# Substitutions in a nanobody directed at a nuclear transport factor 2 family protein

The target is a nuclear transport factor 2 family protein from Alphaproteobacteria.

Target sequence: MADTDKELIVATVTDYMEGIRDGDGARIAHAFYSSVNLNSLDADGNLVLTPRSALEAMANSGTLPPNCSEITHIEINNDMALVKVIIDLPTLHYHDLLTLLRLNVGWKIVSKTYTTINK

Starting nanobody, numbered sequentially along the chain: EVQLVESGGGLVQPGGSLRLSCAASGFTFSKYGMGWFRQAPGQEREFVAWIKPSGSSTYYSDSAKGRFTISRDNAKNTVYLQMNSLKPEDTGVYFCAKVSLLEGTLPIDFSWGQGTQVTVSS

All structures and outcomes described here are computed predictions, not measurements.

(1) The starting nanobody is the first reference. Leu106Phe/Pro107Asp/Ile108Met alters its CDR3, where Leu106 touches target Pro65, Leu89 and Tyr94, Pro107 touches target Met58 and Leu64, and Ile108 touches target Tyr94 and Tyr114. Where these substitutions are made, predicted affinity slips. No reliable pose emerges to explain why.

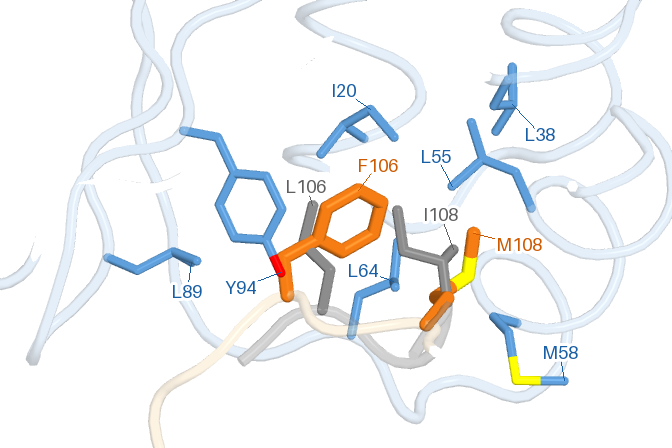
Leu106Phe and Ile108Met (old side chains gray, new orange) with target Met58, Leu89 and Tyr94 (blue). Each close-up shows one of several predicted models, with close polar atoms joined by dashes; a bond that most other predictions lack is treated as absent in the text.

(2) Val99Leu/Gly104Ile replaces a valine resting on target Met58 and a glycine grazing the target around Thr91. Judged against the reference, it confers diminished predicted binding. Added bulk may crowd the loop, but the pose is too uncertain to tell.

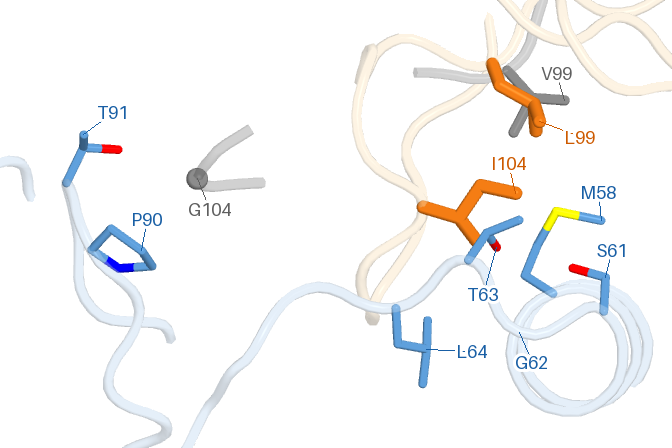
Val99Leu/Gly104Ile laid onto the reference pose, with target Met58 and Thr91.

(3) Trp50Asn/Leu106Ile changes Leu106 and the CDR2 tryptophan that covers target Met58, Ser61 and Thr63. Weaker binding is computed for this mutant. It cannot be placed confidently, although losing a broad aromatic surface is a plausible cost.

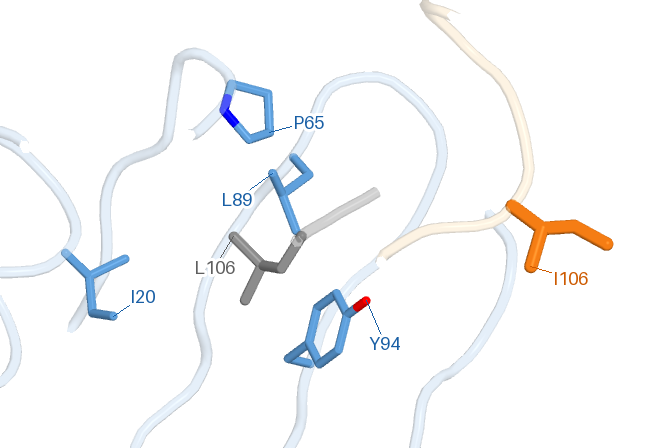
Leu106Ile laid onto the reference pose, with target Pro65, Leu89 and Tyr94.

(4) Leu106Phe/Pro107Ser/Asp109Tyr alters two residues lying against the target's Leu64 and Pro65 region, and an aspartate with no stable contact. Carrying these, the nanobody is predicted to bind worse than the reference. Removing proline may loosen CDR3, but no dependable structure shows this.

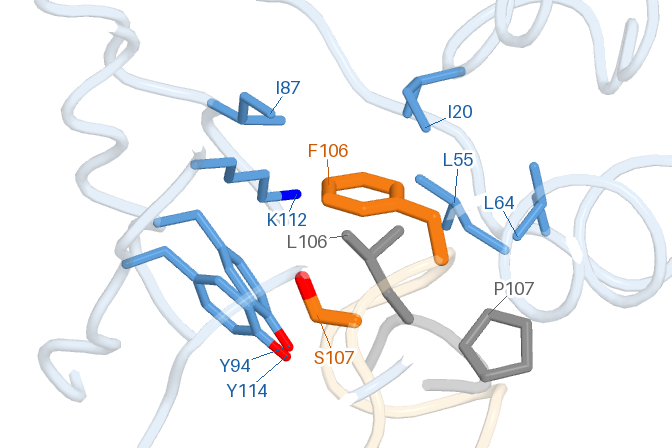
Leu106Phe and Pro107Ser with target Leu64, Tyr94 and Tyr114.

(5) Pro107Glu/Phe110Lys introduces charges where proline meets target Met58 and Leu64, and phenylalanine meets target Thr50 and Ala54. The mutant behaves in the model as a compromised binder. Its placement is unresolved, and the loss of nonpolar packing is only a possible cause.

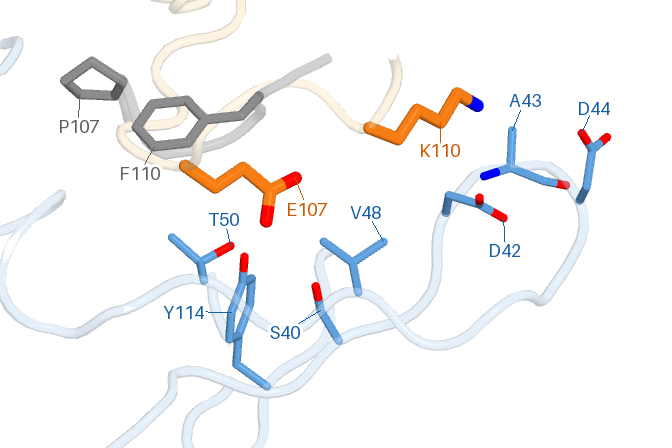
Pro107Glu/Phe110Lys laid onto the reference pose, with target Asp42, Thr50 and Tyr114.

(6) Lys31Asp/Leu106Phe changes a CDR1 lysine without lasting contacts and the leucine beside target Pro65, Leu89 and Tyr94. With this pair, predicted affinity climbs, and the mutant becomes the reference. Phe106 keeps the leucine's backbone hydrogen bond to target Tyr94 and additionally reaches target Ile20, Leu64, Asn67 and Ile87. Fuller occupation of this largely hydrophobic pocket may help, although Asp31, also without stable contacts, could contribute indirectly.

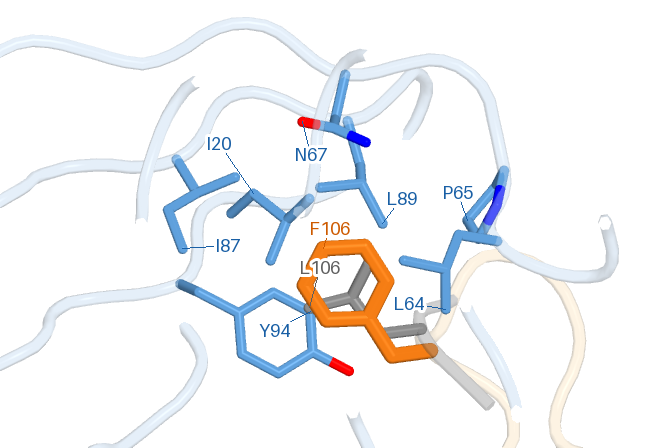
Leu106Phe with target Ile20, Leu64, Ile87 and Tyr94.

(7) Phe106Tyr/Ile108Leu/Phe110Asp alters the pocket residue, an isoleucine now on target Thr50, Leu55 and Met58, and a phenylalanine on target Ala54 and Met58. Relative to the reference, it confers greatly diminished predicted binding. No trustworthy pose results, but burying a hydroxyl or carboxylate against nonpolar surfaces could be costly.

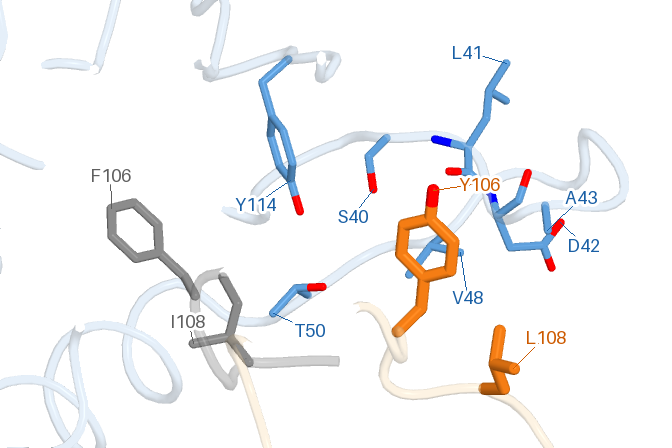
Phe106Tyr and Ile108Leu laid onto the reference pose, with target Val48, Thr50 and Tyr114.

(8) Gly104Lys/Pro107Ala/Ile108Gln replaces a glycine skimming target Leu89, Thr91 and Leu92, and two residues packed against target Met58. Much weaker binding is computed. The bound arrangement is uncertain, so altered loop shape and reduced hydrophobic contact remain conjectures.

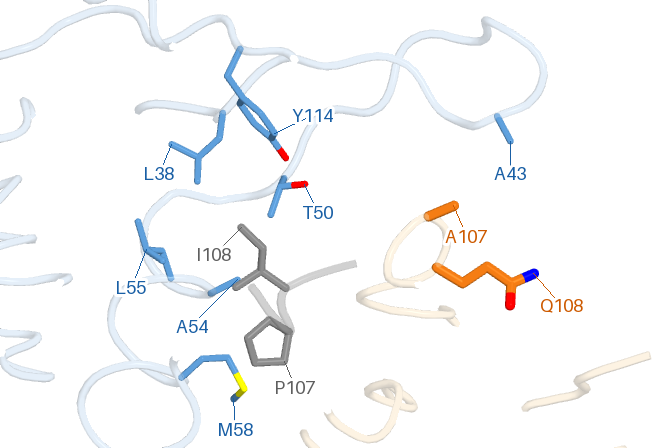
Pro107Ala and Ile108Gln laid onto the reference pose, with target Thr50, Leu55 and Met58.

(9) Gly33Arg/Pro107Asp/Ile108Met changes a CDR1 glycine lacking stable contacts, the proline on target Met58, Thr63 and Leu64, and the isoleucine on target Thr50, Leu55 and Met58. Carrying these, the nanobody is predicted to bind far better and becomes the reference. Asp107 hydrogen-bonds to target Tyr94 and Tyr114, Met108 lies against target Ala54 and Met58, and Arg33 only brushes target Thr63. A carboxylate suits tyrosine hydroxyls, which may explain part of the gain. Yet mutant 1 has the same CDR3 and differs only in lacking Asp31 and Arg33, so one or both matter in a way the contacts do not explain.

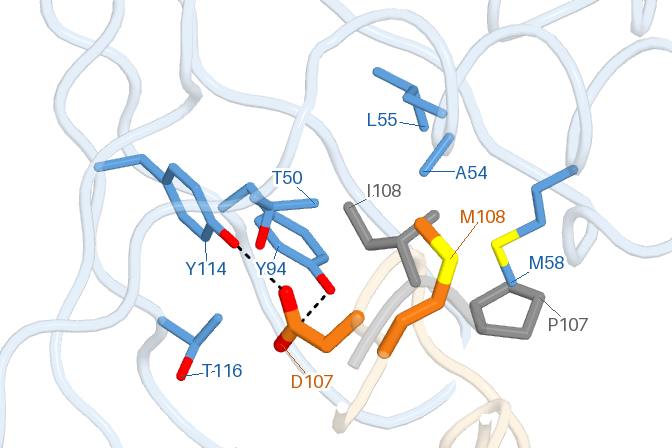
Pro107Asp and Ile108Met with target Ala54, Met58, Tyr94 and Tyr114.

(10) Leu101Arg/Leu102Ile/Phe106Ile replaces a leucine on target Thr63, a leucine without a steady partner, and the pocket phenylalanine. The mutant is modelled as a severely compromised binder. Neither Arg101 nor Ile102 holds a contact, and Ile106 falls short of target Ile20, Asn67 and Ile87, suggesting an underfilled pocket.

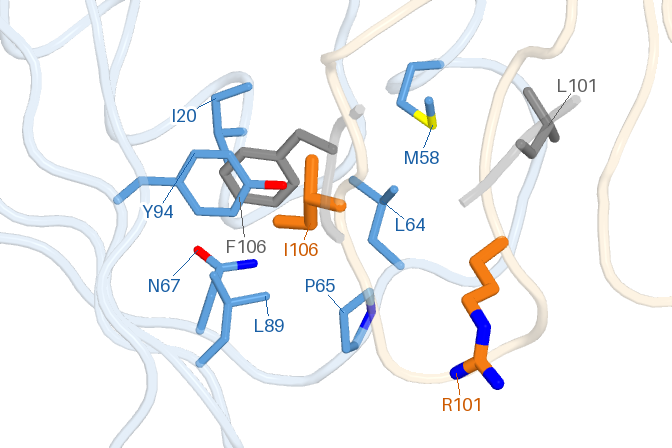
Leu101Arg and Phe106Ile with target Ile20, Met58, Leu64 and Tyr94.

(11) Asp107Glu/Met108Leu exchanges the residues that engage target Tyr94 and Tyr114, and target Ala54 and Met58, respectively. Predicted affinity is roughly preserved, and the reference stays unchanged. Glu107 loses a backbone hydrogen bond but still bonds to both tyrosines, while Leu108 keeps the methionine's partners. Conserved chemistry probably accounts for the tolerance.

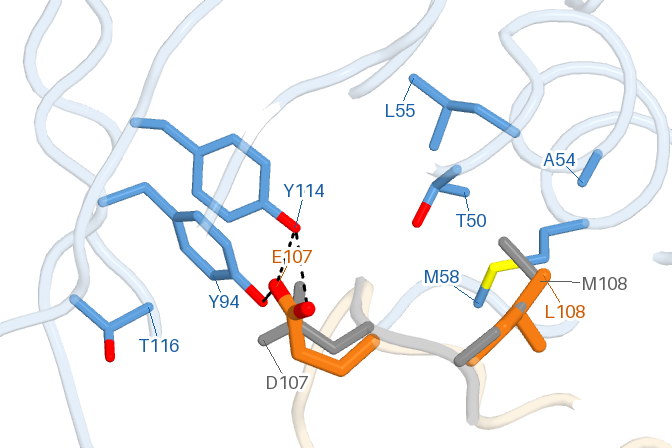
Asp107Glu/Met108Leu with target Ala54, Met58, Tyr94 and Tyr114.

(12) Thr105Val/Phe106Trp alters a threonine lightly touching the pocket's rim and the phenylalanine inside. Judged against the reference, it confers sharply diminished predicted binding. Val105 remains peripheral, while Trp106 lies on target Leu55, Met58, Leu64 and Pro65 without the backbone bond to target Tyr94. The indole may be too large to sit as phenylalanine does.

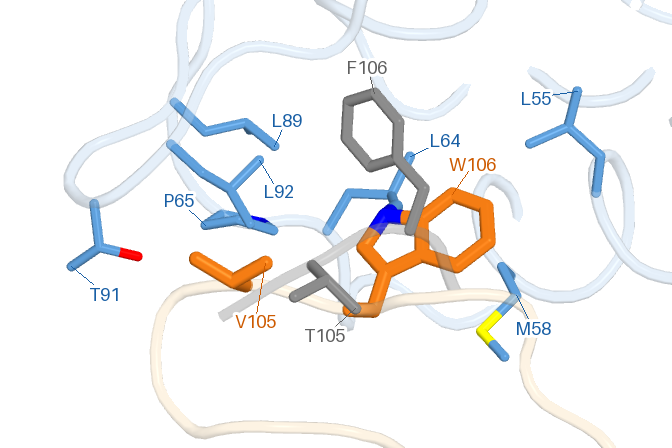
Thr105Val/Phe106Trp with target Leu55, Met58, Leu64 and Pro65.

(13) Thr105Trp/Phe106Met/Met108Tyr changes the same rim and pocket residues, plus the methionine on target Ala54 and Met58. The computation gives far weaker binding. The pose shifts: Trp105 takes over target Ile20, Leu64, Pro65 and Leu89, Met106 retains only target Tyr94, and Tyr108 scarcely makes contact. Binder Glu44 and Tyr59 also lose hydrogen bonds, suggesting that the added bulk disturbs the wider interface.

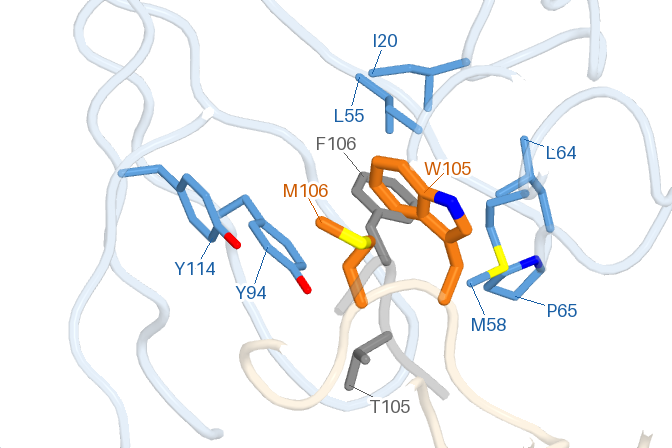
Thr105Trp and Phe106Met with target Ile20, Leu64, Pro65 and Tyr94.

(14) Ser100Arg/Phe106Leu replaces a serine with no stable contact and returns the pocket residue to leucine. Carrying both, the nanobody is predicted to bind better and becomes the reference. Leu106 keeps the phenylalanine's partners except target Asn67, and Asp107 gains packing against target Tyr114. Leucine apparently fills the pocket adequately in this remodelled loop. Arg100 finds no steady partner, and neither substitution can be credited alone.

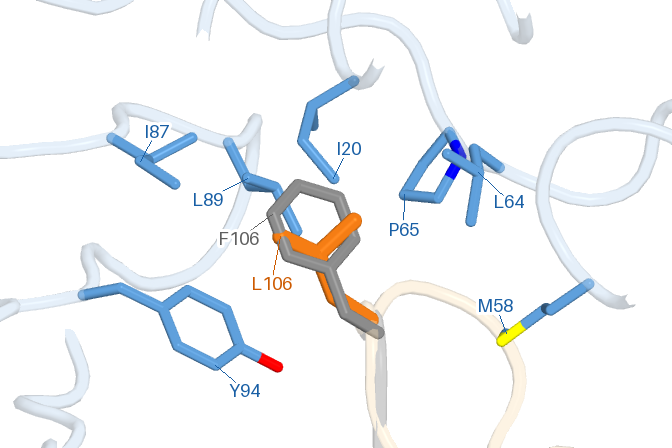
Phe106Leu with target Ile20, Ile87, Leu89 and Tyr94.

(15) Leu101Trp/Leu106Val enlarges a residue on target Met58 and Thr63 and shortens the one in the pocket. The mutant behaves in prediction as a much poorer binder. Trp101 retains only target Met58, Val106 loses target Ile20, Ile87 and Leu89, and framework Glu44 sheds contacts. Valine is probably too short, although the tryptophan may share responsibility.

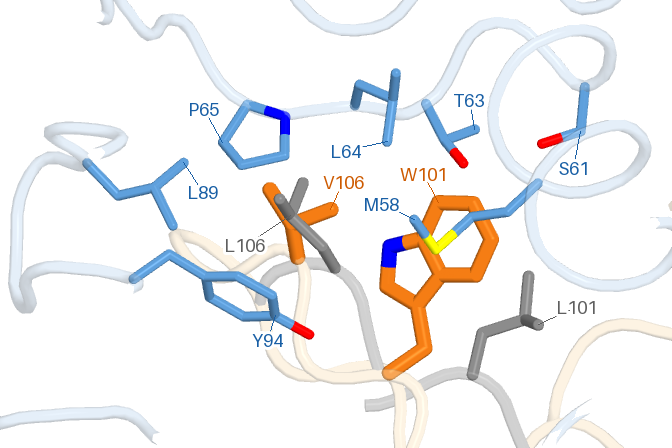
Leu101Trp/Leu106Val with target Met58, Thr63, Leu89 and Tyr94.

The best design overall is mutant 14, which carries Lys31Asp/Gly33Arg/Ser100Arg/Pro107Asp/Ile108Met. Its interface is confidently modelled, and it is predicted to bind far better than the starting nanobody.

Final sequence: EVQLVESGGGLVQPGGSLRLSCAASGFTFSDYRMGWFRQAPGQEREFVAWIKPSGSSTYYSDSAKGRFTISRDNAKNTVYLQMNSLKPEDTGVYFCAKVRLLEGTLDMDFSWGQGTQVTVSS

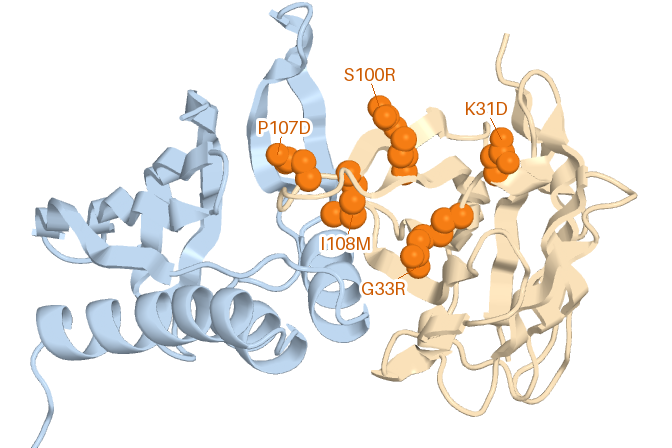
The final complex, with the target pale blue, the nanobody pale orange and side chains that differ from the start as orange spheres.

The predictions favor a CDR3 that combines hydrophobic packing with hydrogen bonding. Position 106 suits leucine or phenylalanine, reaching target Ile20 and Ile87 while keeping a backbone bond to target Tyr94. In a binder carrying Asp31 and Arg33, position 107 suits aspartate or glutamate bonded to target Tyr94 and Tyr114, and position 108 suits methionine or leucine against target Ala54 and Met58. Around this core, binder Phe37, Phe47, Trp50, Tyr59, Leu101, Phe110 and Trp112 cover the target between Pro51 and Thr63, and binder Glu44 hydrogen-bonds to target Ser35 and Asn37.

The predictions disfavor β-branched residues, tryptophan, tyrosine or methionine at binder position 106, bulky aromatics at 105 and 108, charge at 110, and replacement of Trp50 or Leu101. Because every mutant combines substitutions, each of these preferences remains an inference.